Ranking nanobody variants against the response regulator DivK

Target, the bacterial polar-differentiation response regulator DivK: MAVKILIVEDNELNLDMLSRRLQRKGYEVSSAVDGEKGVIMARDEHPDLILMDLSLPVLDGYGATRQLKSDPKTQSIPIIALTAHAMVGDREKAVAAGCDEYEVKPIDLPRLLEKIERLVKKPAE

Starting nanobody binder, numbered sequentially along its chain: QLQLVESGGGLVQAGGSMRLSCAASRNIDRFNMGWHRQAPGKQRELVAKIGLLGTYYADSVKGRFTISRDNTKNTVYLQMNSLKVEDTAVYYCAALELGRGNLYWGQGTQVTVSS

Predicted starting complex, target first:
């Protein structure tokens, strides 16, 4: 079974480009354009990993992460934060919200893929 | 299966220090680890947690307690300084397996802070 990744990102061009690149690597990709839809989709689809843009409309990525990490049904889903800022305060906020990894935009795809692979353990047999 | 065994608890005077240990039966690299506590007549509460990105502390212990982990020893620690009588509780180690969602608890270790 393919590893399922949910991307929560409000910039549709960035979302499309990242989705296509992940799909070429064999991932199944779904997407949400705001934090509220991201939370709903994570609960409904049970992805293996979430890429969460922290700056989202409606419900921001910090709020979405806190909701997912407080729910027993979704709390174990690994979340990689995507952020435009590498400031110390941003990392601390991501940790407090419950993010498991952190990636600064613009996305370095090889580095992101390594983090994804570490967080999603492919079935052993 | 993951087994967690806490140690290091006991009786300590207010203002003192104590270090708790949580030994895991196997590799903990892919677990979010934490310490919780339950005082008499109270609900179990999160004290501290440690994941891949860093640590989190409850406000009541921030600045006094430090969580750390040694993955080569499969062990998590809680250094407790400037202990107060209200820190008296049974302390539990917890492990949440990322992706799989398995949640494991230790049996707890009693910490008693006397005035």
């Amino acid at each position: 079974m393919a590893v399922k990744i949910l991307i929560v990102e409000d910039n549709e061009l960035n979302l499309d480009m990242l989705s296509r690149r992940l799909q070429r690597k064999g991932y199944e990709v779904s997407s949400a354009v705001d934090g509220e839809k991201g939370v709903i989709m994570a609960r409904d689809e049970h992805p293996d990993l979430i890429l969460m843009d922290l700056s989202l409309p409606v419900l921001d990525g910090y709020g979405a992460t806190r909701q997912l990490k407080s729910d027993p049904k979704t709390q174990s889903i690994p979340i990689i934060a995507l952020t435009a800022h590498a400031m110390v305060g941003d990392r601390e906020k991501a940790v407090a919200a419950g993010c498991d990894e952190y990636e600064v935009k613009p996305i370095d795809l090889p580095r992101l893929l390594e983090k994804i692979e570490r967080l999603v353990k492919k079935p052993a047999e | 299966q993951l087994q967690l065994v806490e140690s290091g608890g006991g009786l300590v005077q207010a203002g003192g220090s104590m270090r708790l240990s949580c030994a895991a039966s196997r590799n903990i690299d892919r677990f979010n680890m934490g310490w919780h506590r339950q005082a008499p007549g109270k609900q179990r509460e999160l004290v501290a947690k440690i994941g891949l990105l860093g640590t989190y502390y409850a406000d009541s212990v921030k600045g006094r307690f430090t969580i750390s982990r040694d993955n080569t020893k499969n062990t998590v620690y809680l250094q407790m300084n400037s202990l107060k009588v209200e820190d008296t509780a049974v302390y539990y180690c917890a492990a949440l397996e990322l992706g799989r969602g398995n949640l494991y608890w230790g049996q707890g270790t009693q910490v008693t802070v006397s005035s």

All structures and outcomes here come from computation, not from experiment.

Q: The first mutant makes the swap N32D in CDR1, where binder N32 hydrogen-bonds to target D100. Is it predicted to bind less or more avidly than the starting design, the initial reference?

A: Less avidly, and the model cannot place it reliably on the target. Aspartate keeps the shape of asparagine but loses its hydrogen-bond donor, and its negative charge probably repels target D100.

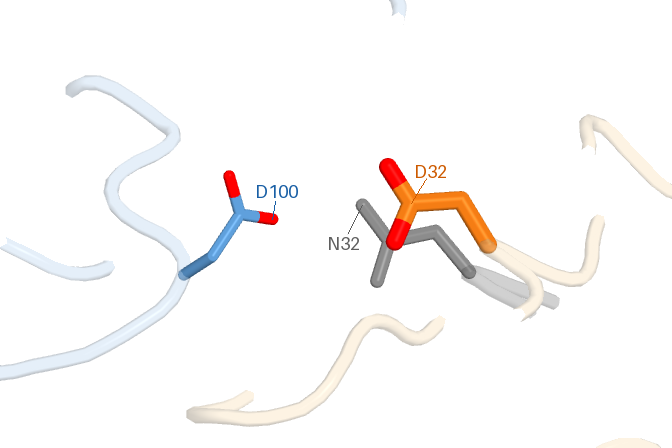
N32D is shown beside target D100, with the old side chain gray, the new one orange and the target blue. Here and below, any dashes link polar atoms that lie close in one sampled model; the text counts only contacts that most of the models share.

Q: Binder L53, in CDR2, lies against target V95, C99, D100, E101 and Y102, and its backbone hydrogen-bonds to target R91. Would you expect L53N to help the binder engage?

A: No, it should greatly hinder engagement. No dependable binding mode emerges. Asparagine is close to leucine in size, so the likely problem is burying a polar amide where a nonpolar side chain fits.

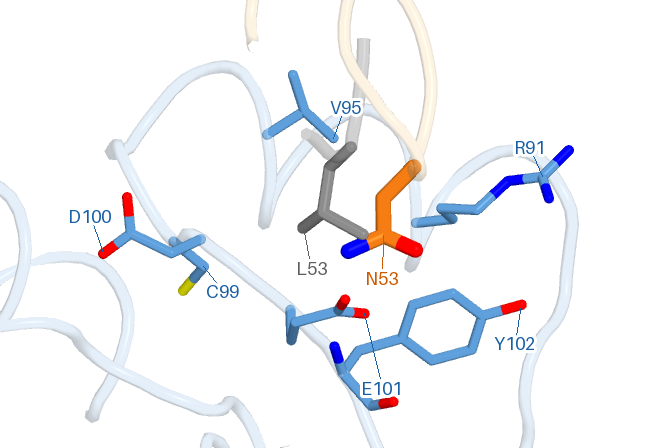
L53N is shown with target R91, V95, C99, D100, E101 and Y102.

Q: Binder R30, in CDR1, hydrogen-bonds to the backbone of target L119 and rests on target K121. Binder R100, in CDR3, holds its positive charge near that same lysine. Is a mutant with R30Q and R100Y predicted to bind worse?

A: Yes, far worse, and its position on the target is uncertain. Losing the contacts of binder R30 may outweigh any relief of charge repulsion, but the effects of the two swaps cannot be separated.

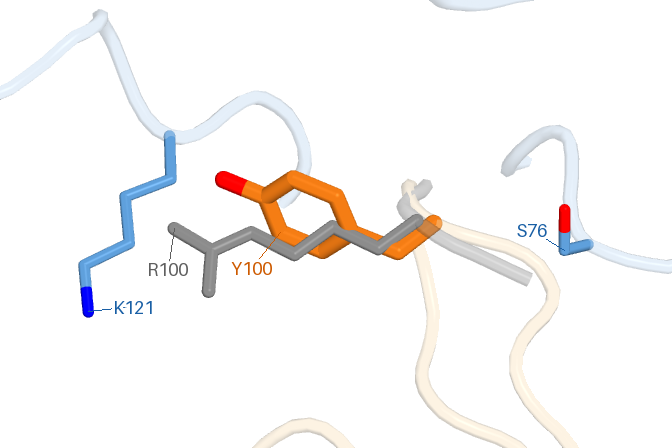
R100Y is shown near target S76 and K121, with the mutant laid onto the reference pose.

Q: The backbone of binder G101, in CDR3, hydrogen-bonds to target S76. How would G101T change the modelled interaction?

A: It would weaken it sharply, leaving no convincing complex. Threonine branches right next to the backbone and may prevent the loop from taking a shape that glycine allows.

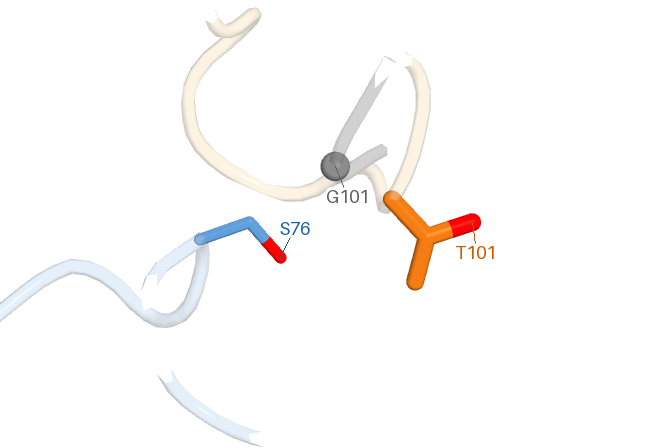
G101T is shown beside target S76.

Q: L53I replaces the binder leucine that touches target V95 and the stretch from C99 to Y102 with its isomer. Is this mutant predicted to bind less or more avidly than the reference?

A: More avidly, and it becomes the reference. Binder I53 keeps the backbone hydrogen bond to target R91 and still meets V95, D100 and E101, though no longer C99 or Y102. The contacts alone do not explain the gain. Isoleucine may fit more comfortably or steady CDR2 while remaining nonpolar.

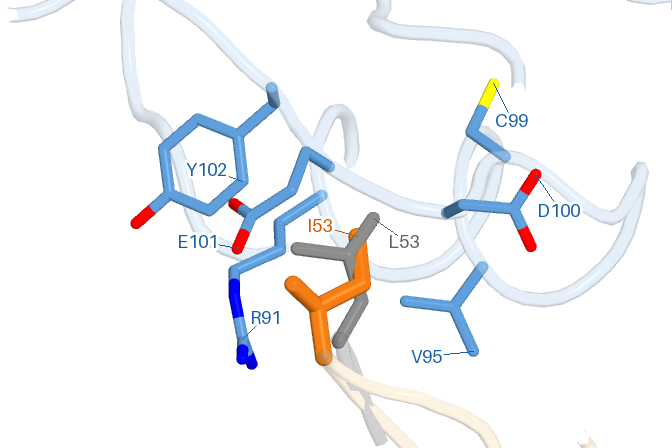
L53I is shown among target R91, V95, C99, D100, E101 and Y102.

Q: Binder L98, in CDR3, sits against target D100. Would you expect L98F to help the binder engage?

A: No, it should hinder engagement severely. The model finds no trustworthy arrangement for the pair. Both side chains are nonpolar, which suggests that the larger, rigid ring is the wrong shape for this space.

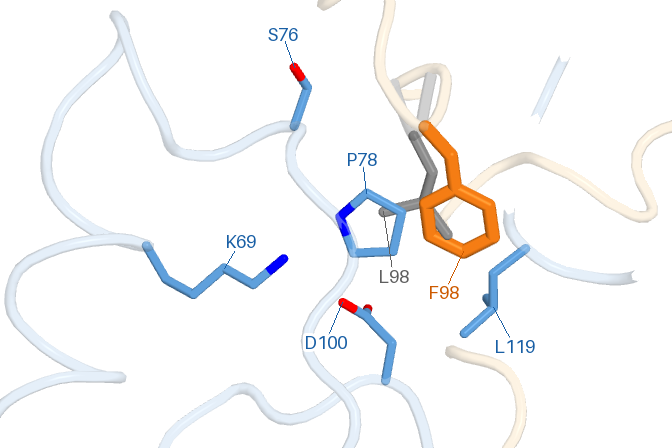
L98F is shown with target K69, S76, P78, D100 and L119.

Q: Binder T55, in CDR2, only grazes target V95. Is the T55D mutant predicted to bind worse?

A: Yes, worse. The aspartate makes the same faint contact, so the cause is not evident. A negative charge may be unwelcome beside a nonpolar valine, on a target face that also carries the acidic D100 and E101.

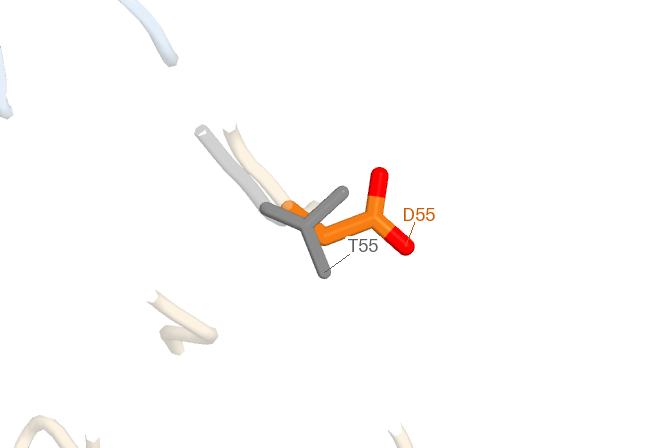
T55D is shown with no target residue near enough to be drawn.

Q: Binder G99, in CDR3, hydrogen-bonds to target S76, including a backbone-to-backbone link. How would G99E change the modelled interaction?

A: It would weaken it greatly, and the binder no longer docks with any certainty. Backbone pairing brings the chains close together, probably leaving little room for glutamate or requiring a bend that glycine makes more easily.

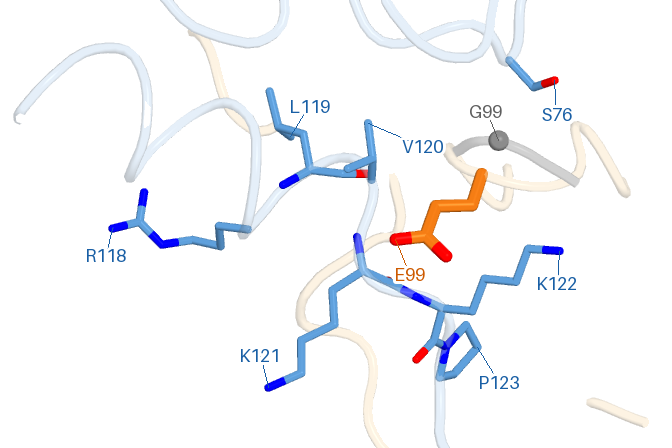
G99E is overlaid on the reference pose, with target S76 and R118 through P123.

Q: T55A trims the binder threonine that brushes target V95 down to a methyl group. Is this mutant predicted to bind less or more avidly than the reference?

A: More avidly, so the reference now carries L53I and T55A. Binder A55 still only skims target V95, but nearby binder I53 gains contact with target C99. Taken with T55D, this suggests that a small, nonpolar residue here helps CDR2 settle against the target.

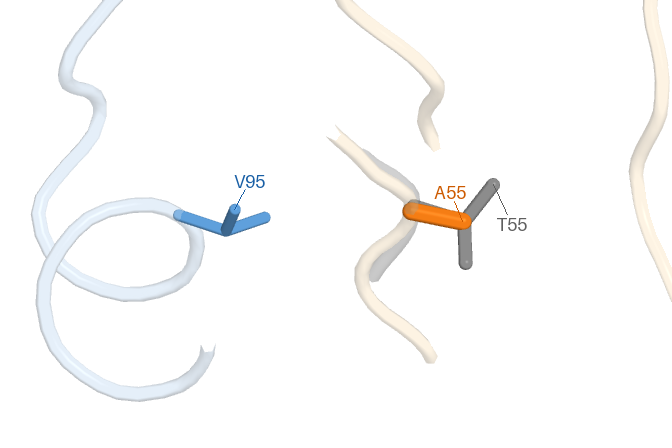
T55A is shown beside target V95.

Q: In this reference, binder R30 hydrogen-bonds to the backbones of target L119 and K121, and binder N32 to target D100. Would you expect R30W with N32H to help the binder engage?

A: No, the pair should hinder engagement. Binder H32 retains a hydrogen bond to target D100, while binder W30 lies against target R118, L119 and P123 without the backbone bonds. The added packing may not repay those lost bonds, although the histidine could also contribute.

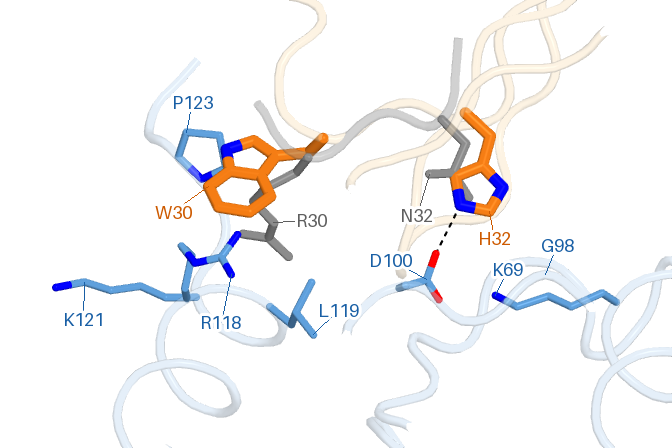
R30W and N32H are shown with target residues including D100, R118, L119, K121 and P123.

Q: R30Y replaces the binder arginine bonded to the backbones of target L119 and K121, and G101H replaces a binder glycine now in only slight contact with target S76. Is the double mutant predicted to bind worse?

A: Yes, worse. Binder Y30 leans on target R118, and binder H101 forms a hydrogen bond to target S76. Again an aromatic ring gives up the arginine's backbone bonds, a plausible cost, though neither swap is tested alone.

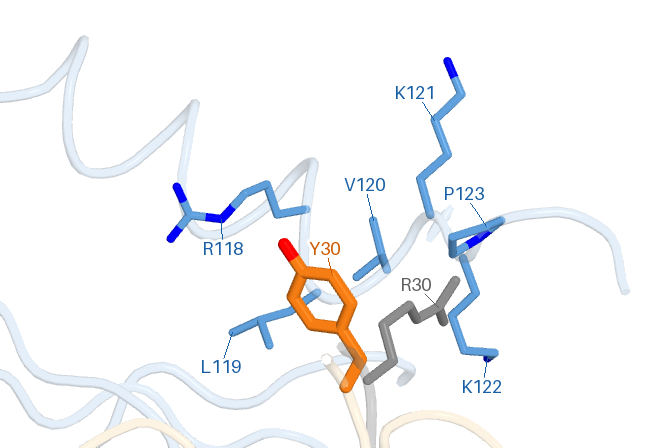
R30Y is shown against target R118 through P123.

Q: Binder L52 lightly touches target D100, E101 and L119. Binder I53 nestles against target V95, C99, D100 and E101, with its backbone bonded to R91. How would L52P with I53T change the modelled interaction?

A: They would weaken it drastically, and no reliable complex results. Proline may distort CDR2, and threonine puts a hydroxyl into a closely packed spot. Either or both could be responsible.

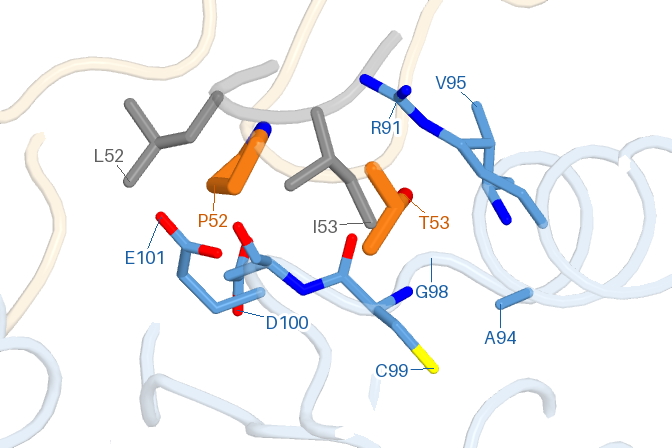
L52P and I53T are overlaid on the reference pose, near target residues including R91, V95, C99, D100 and E101.

Q: Binder R26, in CDR1, just reaches target E125, and binder G101 grazes target S76. Is a mutant with R26W and G101S predicted to bind less or more avidly?

A: Less avidly. Binder W26 has no lasting contact with the target, and binder S101 remains at the fringe of target S76. A weak charge attraction or some useful loop flexibility may be lost, but such marginal contacts leave the cause open.

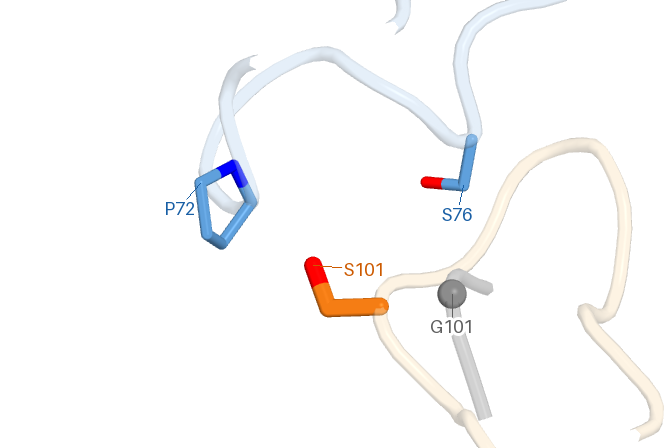
G101S is shown with target P72 and S76.

Q: Binder Y56, in CDR2, rests on target A96, while binder E97, in CDR3, brushes target S76 and P123. Would you expect Y56R with E97D to help the binder engage?

A: No, they should hinder engagement greatly. Binder R56 still meets target A96 and binder D97 still skims target S76, so the contacts hardly account for the size of the drop. A charge may suit the nonpolar alanine poorly, or the shorter acid may unsettle CDR3.

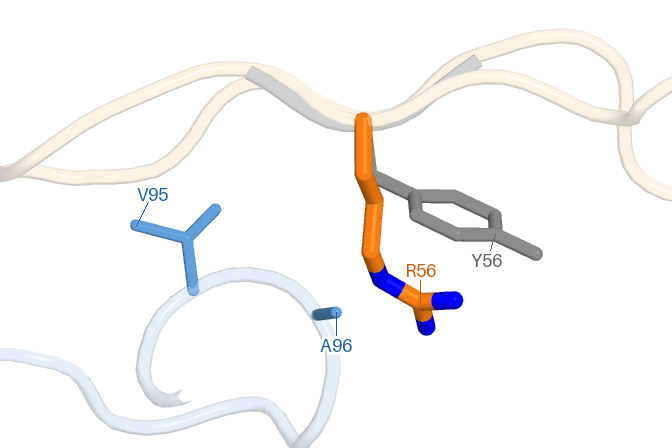
Y56R is shown beside target V95 and A96.

Q: Binder G54, in CDR2, makes only glancing contact with target V95. Is the G54L mutant predicted to bind worse?

A: Yes, far worse. The new leucine presses on target V95 and E101, and binder L52 gains packing against target L119. However, binder I53 loses its hold on target V95, C99 and D100. The extra bulk seems to lever a more valuable neighbour out of place.

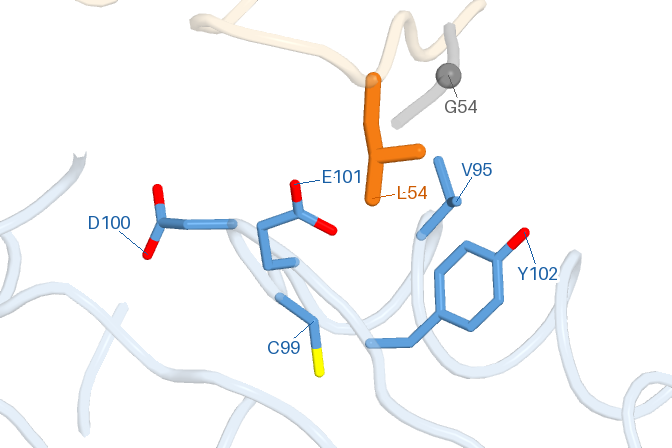
G54L is shown with target V95, C99, D100, E101 and Y102.

Q: Binder Y56 rests on target A96, and binder R100 now lies against target P123. How would Y56I with R100P change the modelled interaction?

A: They would strengthen it, and both join L53I and T55A in the reference. Binder I56 covers target V95 as well as A96, while binder P100 only brushes target S76. Isoleucine may match this nonpolar helix surface better. Proline may stiffen CDR3, and it removes a positive charge from the vicinity of target K121. Neither swap can be credited alone.

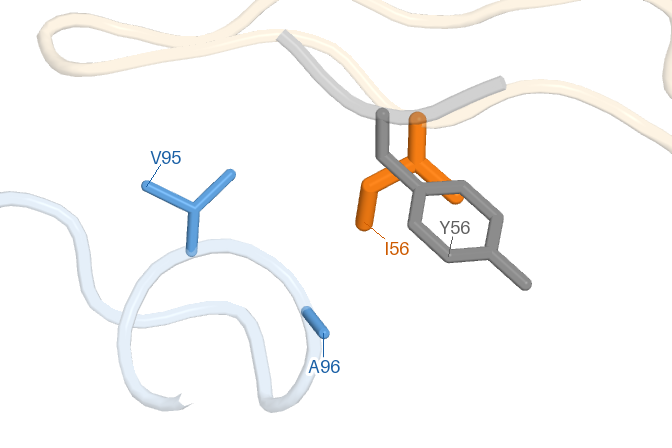
Y56I is shown beside target V95 and A96.

Q: Binder I53 fits against target V95, C99, D100 and E101, with a backbone hydrogen bond to R91. Is the I53F mutant predicted to bind less or more avidly?

A: Far less avidly. Binder F53 keeps all these contacts and adds packing with target R91, A94 and Y102, so lost contacts at this position cannot be the explanation. The ring may crowd a site better sized for isoleucine. Touching more of the target need not mean fitting it better.

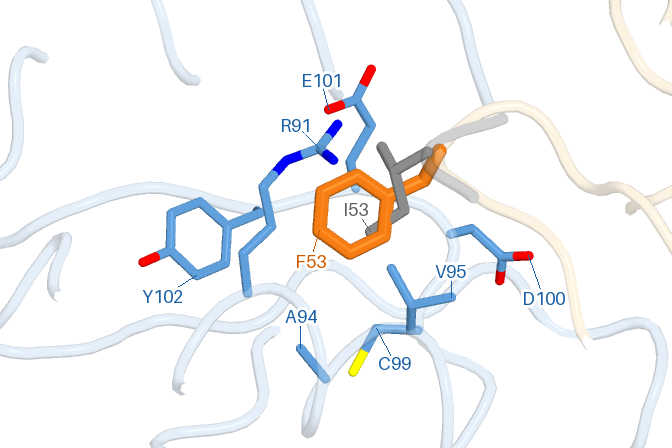
I53F is shown among target R91, A94, V95 and C99 through Y102.

Q: Binder R30 hydrogen-bonds to the backbones of target L119 and K121 and also lies along L119. Would you expect R30N to help the binder engage?

A: No, it should hinder engagement. Binder N30 bonds to the backbone of target R118 instead. Asparagine is probably too short to reproduce the arginine's contacts. This single swap supports the idea that losing binder R30 also costs the earlier double mutants.

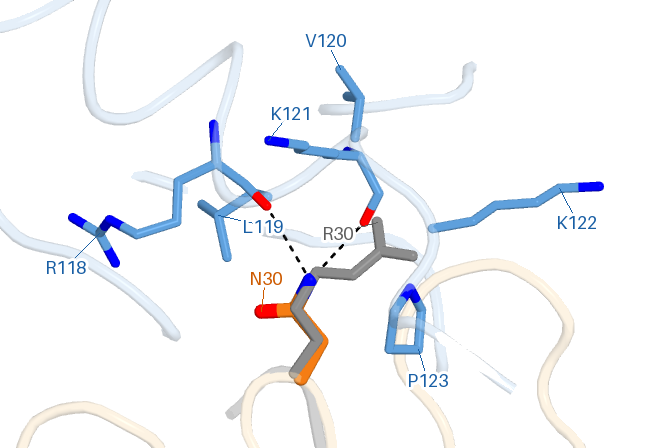
R30N is shown against target R118 through P123.

Q: Binder I56 covers target V95 and A96, and binder G101 lightly touches target S76. Is a mutant with I56M and G101H predicted to bind worse?

A: Yes, far worse, with no credible placement on the target. Flexible methionine may pack less snugly, and histidine may strain CDR3. G101H still allows a defined complex when paired with R30Y, so it cannot simply take all the blame.

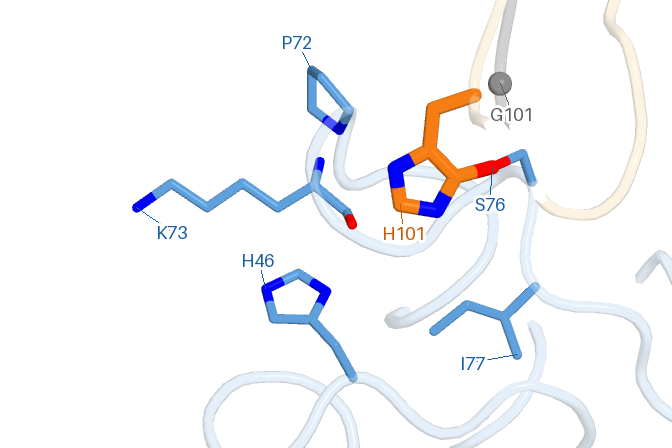
G101H is shown with target H46, P72, K73, S76 and I77.

The best design of the series carries L53I, T55A, Y56I and R100P. It is predicted to bind far better than the starting design, with moderate confidence in its modelled interface.

Final nanobody: QLQLVESGGGLVQAGGSMRLSCAASRNIDRFNMGWHRQAPGKQRELVAKIGLIGAIYADSVKGRFTISRDNTKNTVYLQMNSLKVEDTAVYYCAALELGPGNLYWGQGTQVTVSS

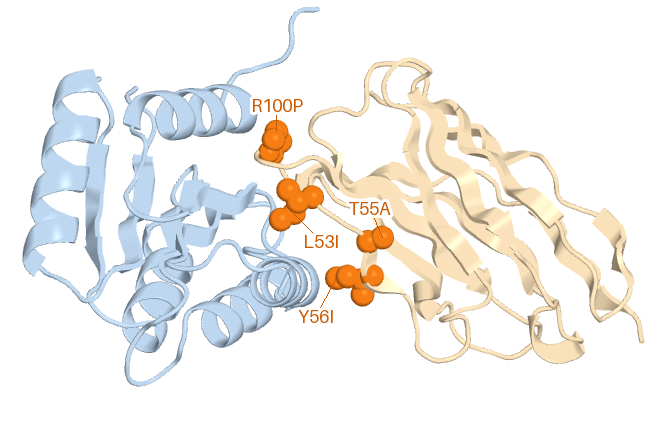
The whole final complex is shown with the target pale blue, the binder pale orange and the side chains that differ from the start as orange spheres.

Against DivK, the predictions favor a binder whose CDR2 brings modestly sized nonpolar side chains to the target surface around V95, A96 and C99 through E101. Binder position 53 is central. Isoleucine does best there, ahead of leucine, while polar asparagine and bulky phenylalanine fare much worse. Beside it, the binder does best with glycine at 54, alanine at 55 and isoleucine at 56, the last tested only together with proline at 100.

The predictions also favor keeping the hydrogen bonds made by the other loops. These call for a long arginine at binder position 30 to reach the backbones of target L119 and K121, a neutral donor such as asparagine at binder position 32 for target D100, and glycine at binder position 99 to pair with target S76. Binder L96 and L98 add packing against target Q75 and D100, respectively, and binder G101 is best left alone. The changes to avoid, on these predictions, are acidic side chains at binder positions 32, 55 and 99, aromatic rings at 53 and 98, and bulk in place of the interface glycines, even when it creates new contacts.